User: The target is the U-box domain of Arabidopsis thaliana U-box domain-containing protein 16.

Target sequence: NIPADFRCPITLELMRDPVVVATGQTYDRESIDLWIQSGHNTCPKTGQVLKHTSLVPNRALKNLIVLWCRDQKIP

Starting antibody Fv, each chain numbered sequentially: VH: QVQLQESGPGLVKPSQTLSLTCSFSGFSLSNMFDRVGWIRQPSGKGLEWLAHITHKDIKEYNPSLKSRLTISKDTSKNQVSLKITSVTAADTAVYFCAHLEAGSDYFHYWGQGTLVTVSS VL: DIQMTQSTSSLSASVGDRVTITCRASQSVGSRLNWYQQKPGKAVKLLIYYASTLQSGVPSRFSGSGSGTDYTLTISSLQQEDFATYFCQQSDSLPYTFGQGTKLEIK

Structure prediction before any mutation:
Amino acid sequence: NIPADFRCPITLELMRDPVVVATGQTYDRESIDLWIQSGHNTCPKTGQVLKHTSLVPNRALKNLIVLWCRDQKIP
Amino acid sequence: QVQLQESGPGLVKPSQTLSLTCSFSGFSLSNMFDRVGWIRQPSGKGLEWLAHITHKDIKEYNPSLKSRLTISKDTSKNQVSLKITSVTAADTAVYFCAHLEAGSDYFHYWGQGTLVTVSS
Amino acid sequence: DIQMTQSTSSLSASVGDRVTITCRASQSVGSRLNWYQQKPGKAVKLLIYYASTLQSGVPSRFSGSGSGTDYTLTISSLQQEDFATYFCQQSDSLPYTFGQGTKLEIK
Repeated sequence: NIPADFRCPITLELMRDPVVVATGQTYDRESIDLWIQSGHNTCPKTGQVLKHTSLVPNRALKNLIVLWCRDQKIP
Repeated sequence: QVQLQESGPGLVKPSQTLSLTCSFSGFSLSNMFDRVGWIRQPSGKGLEWLAHITHKDIKEYNPSLKSRLTISKDTSKNQVSLKITSVTAADTAVYFCAHLEAGSDYFHYWGQGTLVTVSS
Repeated sequence: DIQMTQSTSSLSASVGDRVTITCRASQSVGSRLNWYQQKPGKAVKLLIYYASTLQSGVPSRFSGSGSGTDYTLTISSLQQEDFATYFCQQSDSLPYTFGQGTKLEIK
């Protein structure tokens, strides 16, 4: 079972590149990029309008996911 | 215009498997933004979420029923199915399928529901 | 599981009244709280999502408010077509859960 904190709220899949949006929420980069490209200007989880579309890598979460995958023998 | 319609057997005997199909139009399960879920309502009672399925075939089930539930989809036919095994009288309810907005997880559009009665 | 409680199961009111329906969550749901209207013989209708965002096509007399654990649905001037059962639902965590419903009846 994949921990909920490691799953993208949009796809429910394990995040490969977790990024933080303007509201502080984390998504997989590919998922939130497509969300924005499709014409949405809101944070999916909070509904708030995103002040900007800059995406900041969530390096701490990425490290935790990598360690979890190694422990679970997932490539 | 989004529309969903449930179909089911109406009457099912105890211990049998209940099979339901949701046919929908106005969206497809070909992108990450749309999910389809199942909710039921026993007569005069509240609503109970059962399951949902994503375009990538990620499935989530209500833990209280997970061992008896199977959700599946046929993207080309715009259909989602739910099976409930080993039914009892407690499974008598109106069954709804609904469109769920991914990420925000509210049920945007609902079908009109189909009554399933479990009776010997 | 997050329990959703609507403390009033039935509420009587007259056309023109201001009506408030309450919903309490057993833990904070972060404004991921939705409201639905159910009438006999009709599909369930979404009214409010994210606690306060009005769904397209829903009359402006409906509004939602609240945060954390306590949420309200308000109908500012009740119309004949608003007599129905209203459910809250949390979408913060699985399993999604609904309140028991509040039936709004003609006084």

Expert: All structures and binding outcomes here are predicted, not measured.

User: Round one is heavy R35W. Heavy Arg35 hydrogen-bonds to the backbone of target Pro9 and Ile10 and rests against Leu12. Does the variant at least match the starting design, our baseline?

Expert: No, it is predicted to fall short. Tryptophan lies against target Ile10, Thr11 and Leu12 but makes neither hydrogen bond, and the added bulk apparently cannot compensate.

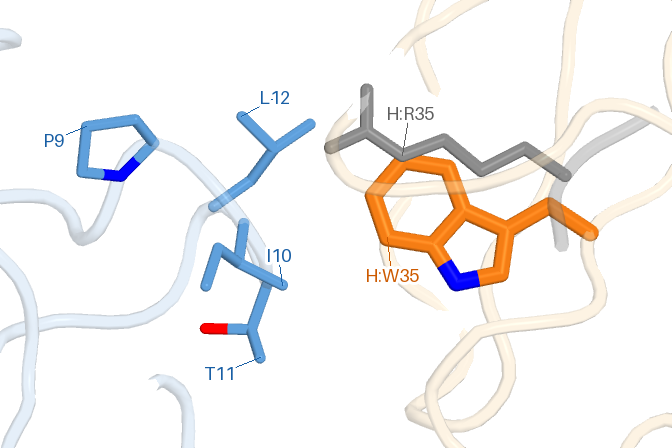
Heavy R35W, with the old side chain gray, the new one orange and target Pro9 through Leu12 blue. Each close-up shows one of several predicted models, with close polar atoms joined by dashes; the text follows the consensus of the predictions, so the two can differ.

User: Is heavy R35H with light Y50L favourable? Alongside that arginine's contacts, light Tyr50 hydrogen-bonds to the target's Pro44 backbone and touches Thr46 and Gly47.

Expert: The pair is predicted to be neutral, so the baseline stays. Histidine keeps the bond to target Ile10, which may explain why it is tolerated. Leucine touches only target Thr46, but heavy Ser104 takes over bonding to the Pro44 backbone.

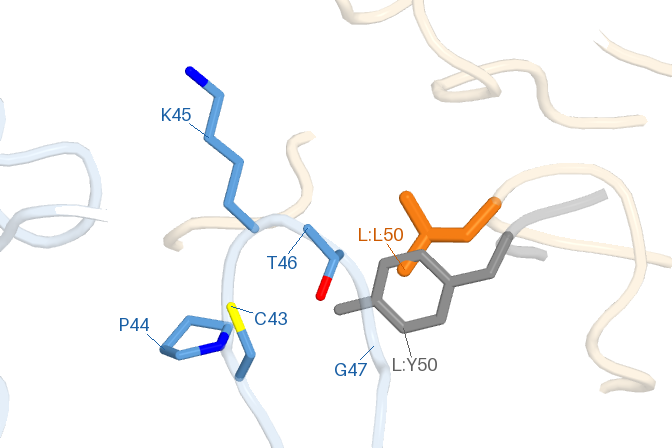
Light Y50L beside target Cys43 through Gly47.

User: Heavy Ile58 contacts target Leu12 and Glu13, while heavy Ser104 grazes Pro44. Would heavy I58D with S104W tighten or loosen the grip?

Expert: Loosen it greatly, the prediction says. No reliable bound arrangement emerges, so contacts cannot explain the loss or assign it to either substitution.

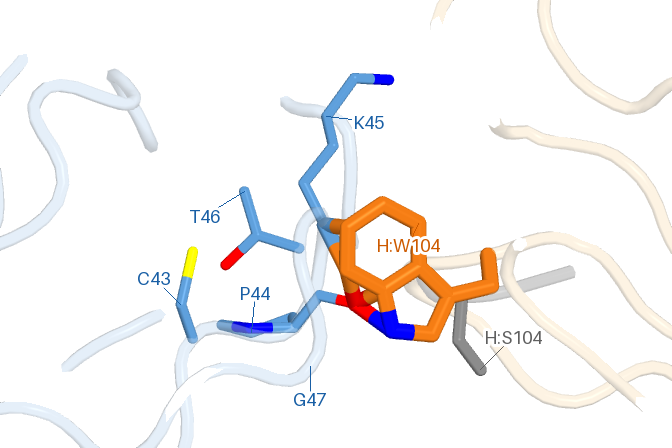
Heavy S104W with target Cys43 through Gly47.

User: Heavy Lys56 lies against target Glu13. Should heavy K56Y, together with heavy S104M near target Pro44, bind worse than the baseline?

Expert: Yes, predicted binding is far worse. The antibody again has no dependable placement, leaving the cause unresolved.

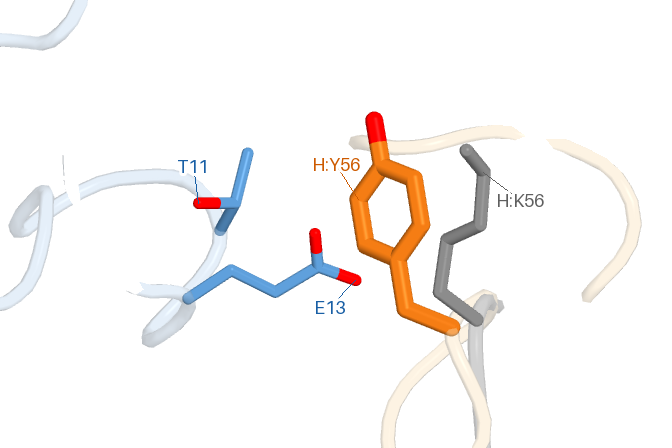
Heavy K56Y with target Thr11 and Glu13.

User: How would heavy M32P, H55Y and I58N change engagement? Heavy Met32 nestles against target Ile10, Thr11, Ser31 and Leu34, heavy His55 has no stable contact, and heavy Ile58 meets Leu12 and Glu13.

Expert: They weaken modelled engagement. Proline reaches only target Leu34, tyrosine finds no partner, and asparagine hydrogen-bonds to Glu13. Losing methionine's broad packing is a plausible cause, though this round does not isolate it.

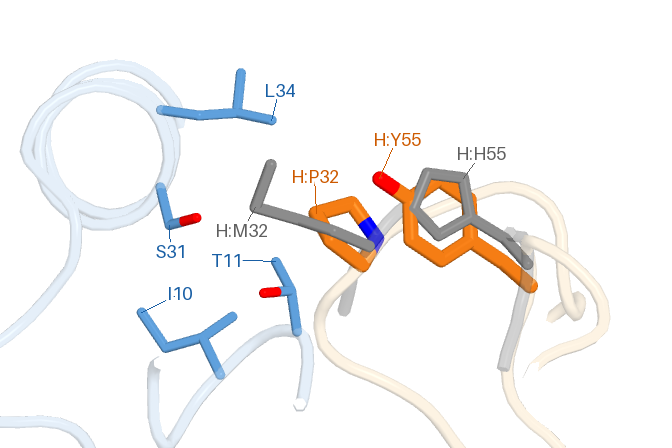
Heavy M32P and H55Y with target Ile10, Thr11, Ser31 and Leu34.

User: Heavy R35V, I58V and S104M replace the residues bonding to target Pro9 and Ile10, touching Leu12 and Glu13, and grazing Pro44, respectively. Is this variant at least as good as the baseline?

Expert: No, it is predicted to fall far short, with no trustworthy pose. Valine's side chain cannot make arginine's hydrogen bonds, which may contribute.

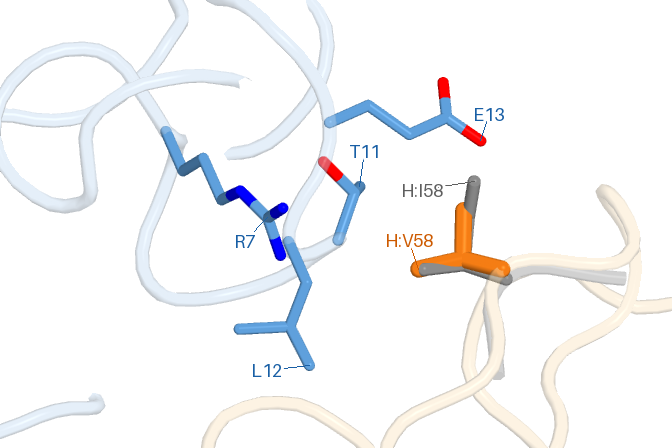
Heavy I58V with target Arg7, Thr11, Leu12 and Glu13.

User: Is heavy I58V favourable alongside heavy Y106I and light T53R? Heavy Ile58 touches target Leu12 and Glu13, while the other two lack lasting contacts.

Expert: Yes, the prediction is favourable, and all three enter the baseline. Valine only skims the target and heavy Ile106 makes no steady contact, but light Arg53 touches target Gly47 and hydrogen-bonds to its backbone. That extra anchor may help, although the credit cannot be divided.

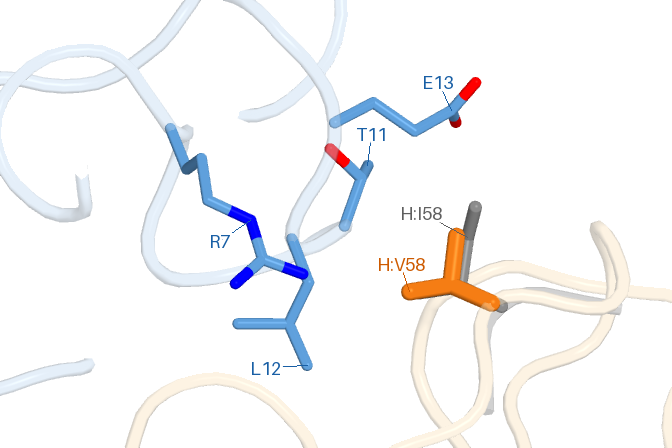
Heavy I58V near target Arg7 and Thr11 through Glu13.

User: Heavy Ala102 now sits against target Ile10. Would heavy A102V tighten or loosen the grip?

Expert: It is expected to tighten it, and it joins the baseline. Valine still meets target Ile10, and heavy Val58 settles against Glu13. The larger, branched side chain probably fills the space beside the hydrophobic isoleucine better.

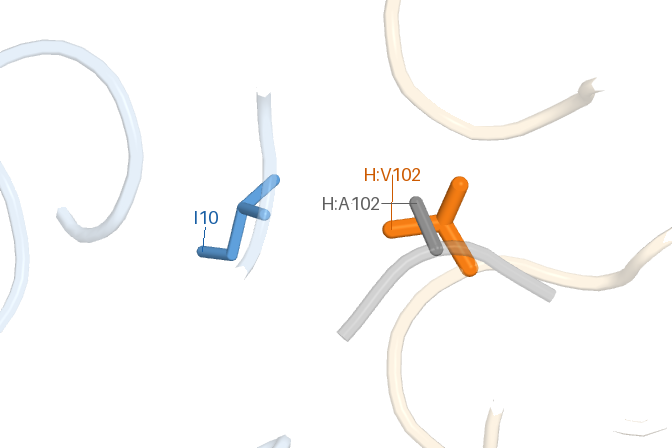
Heavy A102V beside target Ile10.

User: Should heavy V102A, S104M and H108D bind worse? Heavy Val102 contacts target Ile10, heavy Ser104 brushes Pro44, and heavy His108 has no regular partner.

Expert: Yes, the variant is computed to bind worse. Alanine scarcely reaches target Ile10, methionine leans on Trp35, and aspartate stays unengaged. Heavy Arg35 also loses its bond to target Pro9. Undoing the helpful valine probably explains part of the decline.

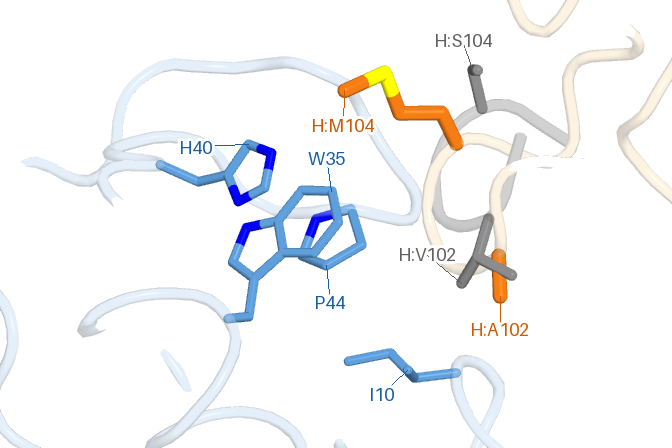
Heavy V102A and S104M with target Ile10, Trp35, His40 and Pro44.

User: Heavy Glu60 forms a salt bridge with target Arg7. How would heavy E60I change engagement?

Expert: It weakens predicted engagement. Isoleucine rests on target Leu12 but cannot pair with Arg7. New hydrogen bonds elsewhere, to target Asn1 and Gly47, do not rescue it, suggesting that the charge pair is worth more.

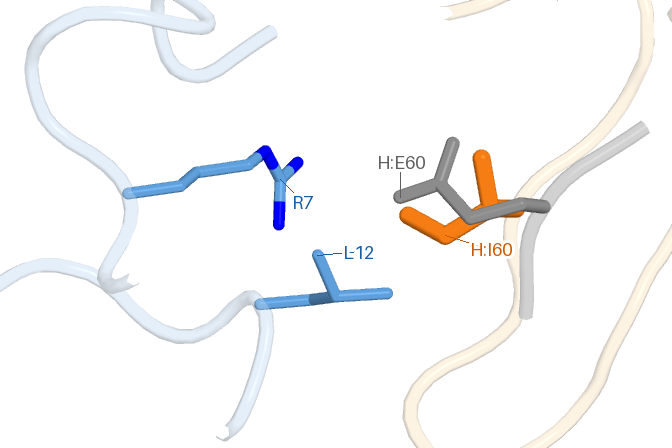
Heavy E60I with target Arg7 and Leu12.

User: Do heavy D34H and V58R with light R53T at least equal the baseline? Heavy Asp34 has no stable contact, heavy Val58 touches target Glu13, and light Arg53 bonds to Gly47.

Expert: No, they fall short in the prediction. Histidine remains unengaged, and threonine gives up target Gly47. Heavy Arg58 still touches target Glu13 but brings positive charge close to Arg7. Both repulsion and the lost bond could matter.

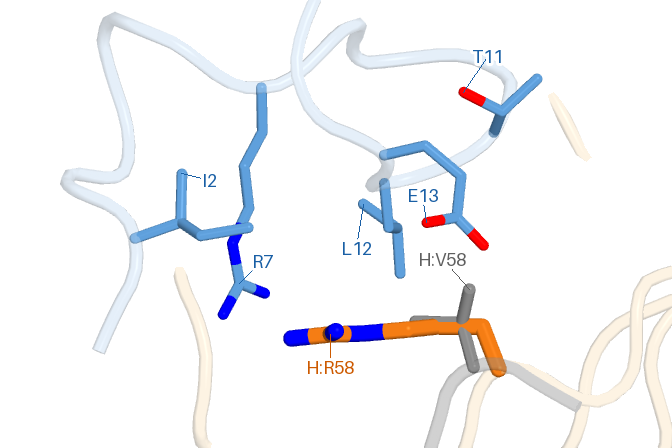
Heavy V58R with target Arg7, Leu12 and Glu13.

User: Light Arg32 hydrogen-bonds to the backbone of target Pro44 and Lys45, lying against that lysine despite their like charges. Is light R32F favourable?

Expert: No, it is modelled as strongly unfavourable. Phenylalanine contacts target Lys45 and Thr46 without those bonds, and light Tyr50 loses its own bond to Pro44. Holding this loop's backbone seems to matter more than relieving the repulsion.

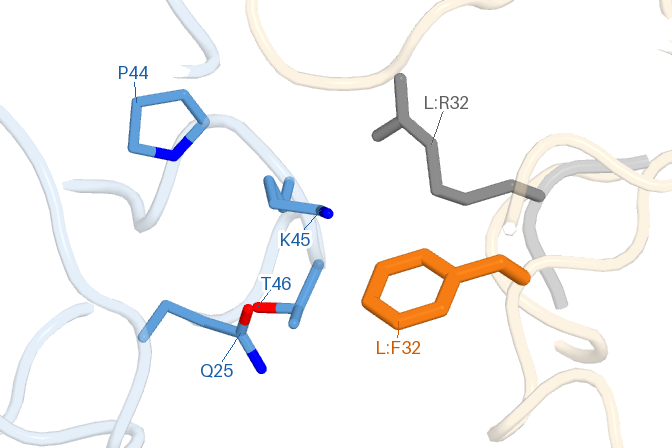
Light R32F with target Pro44, Lys45 and Thr46.

User: Heavy Met32 spans target Ile10, Thr11, Ser31, Leu34 and Trp35. Would heavy M32N tighten or loosen the hold?

Expert: It is predicted to loosen it. Asparagine retains only target Thr11, and is probably too short and polar to bridge this largely hydrophobic patch between loop and helix.

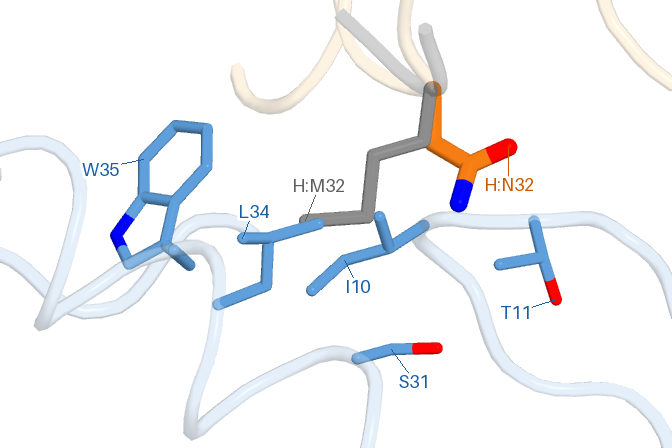
Heavy M32N with target Ile10, Thr11, Ser31, Leu34 and Trp35.

User: Should heavy K56R with light S93E bind worse? Heavy Lys56 touches target Glu13, and light Ser93 has no consistent contact.

Expert: No, it is expected to bind better, and both substitutions enter the baseline. Arginine keeps the contact with target Glu13 and adds a salt bridge, while light Glu93 finds no steady partner. The bridge is the likelier explanation, though neither substitution is tested alone.

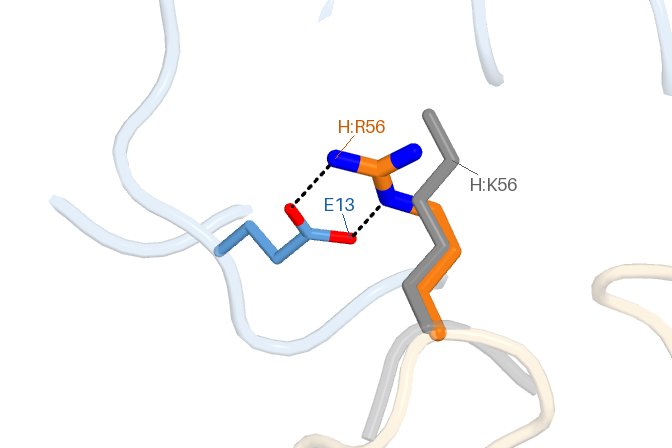
Heavy K56R beside target Glu13.

User: How would heavy M32V and V102L with light R32Q change engagement? Heavy Met32 covers target Ile10, Ser31, Leu34 and Trp35, heavy Val102 meets Ile10, and light Arg32 bonds to the Lys45 backbone.

Expert: They sharply weaken computed engagement. Heavy Val32 touches target Ile10 and Thr11 but misses the helix, and heavy Leu102 shifts from Ile10 to Trp35. Glutamine preserves the bond to target Lys45, so disturbed hydrophobic packing is the more plausible cause.

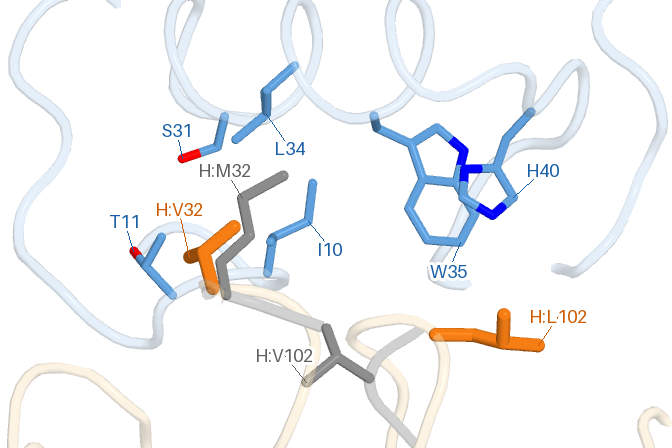
Heavy M32V and V102L with target Ile10, Thr11, Leu34 and Trp35.

User: Heavy His52 and Glu60 both touch target Leu12, and the glutamate pairs with Arg7. Does heavy H52F with E60H at least match the baseline?

Expert: No, its predicted binding falls short. Both new side chains contact target Leu12, but the salt bridge disappears. This echoes heavy E60I, although the phenylalanine may also contribute.

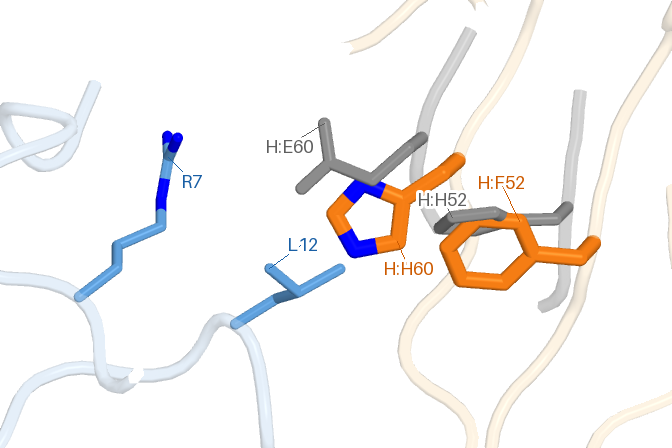
Heavy E60H and H52F with target Arg7 and Leu12.

User: Heavy Arg35 still bonds to target Pro9 and Ile10 and rests on Leu12. Is heavy R35Q favourable?

Expert: No, the prediction is very unfavourable. Glutamine hardly reaches target Ile10 and Leu12 and makes neither backbone bond. Being able to donate hydrogen bonds seems insufficient unless the donor is well placed.

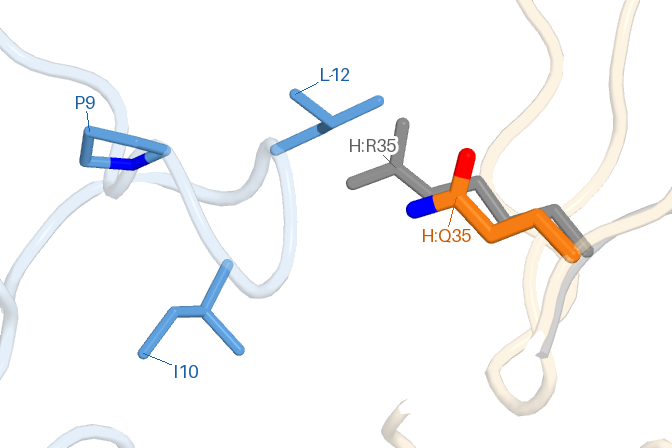
Heavy R35Q with target Pro9, Ile10 and Leu12.

User: Would light R53T with D92E tighten or loosen the grip? Light Arg53 bonds to the target's Gly47 backbone, and light Asp92 just brushes Lys45.

Expert: Likely neither, by the prediction, so the baseline stays. Threonine loses target Gly47, while the longer glutamate forms a salt bridge with Lys45. The gain and loss may cancel.

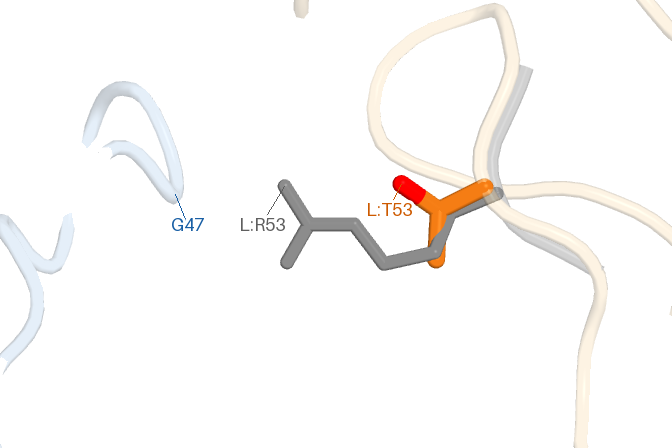
Light R53T near target Gly47.

User: Which design is best overall?

Expert: The one carrying heavy K56R, I58V, A102V and Y106I with light T53R and S93E. It is predicted to bind far better than the start, with a confidently modelled interface.

Its sequence: VH: QVQLQESGPGLVKPSQTLSLTCSFSGFSLSNMFDRVGWIRQPSGKGLEWLAHITHRDVKEYNPSLKSRLTISKDTSKNQVSLKITSVTAADTAVYFCAHLEVGSDIFHYWGQGTLVTVSS VL: DIQMTQSTSSLSASVGDRVTITCRASQSVGSRLNWYQQKPGKAVKLLIYYASRLQSGVPSRFSGSGSGTDYTLTISSLQQEDFATYFCQQSDELPYTFGQGTKLEIK

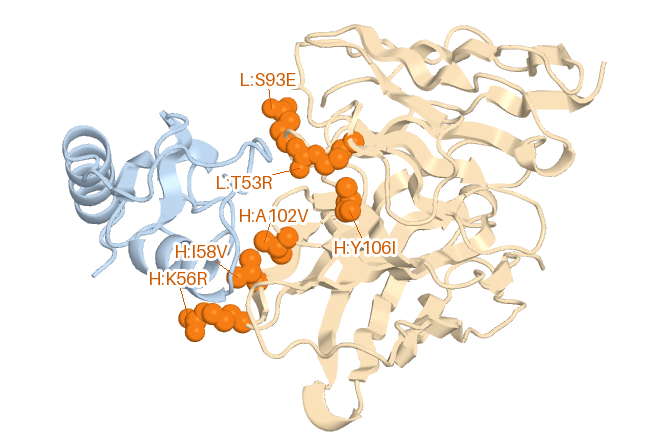
The whole final complex, with the target pale blue, the binder pale orange and side chains that differ from the start as orange spheres.

User: What does this target want from a binder?

Expert: The predictions favour well-placed hydrogen-bond donors along two target loops. Heavy Arg35 holds the backbone of target Pro9 and Ile10, while light Tyr50, Arg32 and Arg53 hold that of target Pro44, Lys45 and Gly47. The light Tyr50 and Arg53 bonds appear replaceable when other contacts compensate.

They also favour fitted hydrophobic side chains: a long methionine at heavy 32 reaching from target Ile10 to the helix, aromatic heavy Phe33 against target Trp35, and a compact valine at heavy 102 beside target Ile10. Charges are best complemented, with heavy Glu60 facing target Arg7 and heavy Arg56 facing target Glu13.

They disfavour losing the backbone bonds at heavy 35 or light 32, shortening heavy Met32, or removing the acid at heavy 60. Bulky residues at heavy 104 and charged ones at heavy 58 also look risky, though they appear only alongside other substitutions.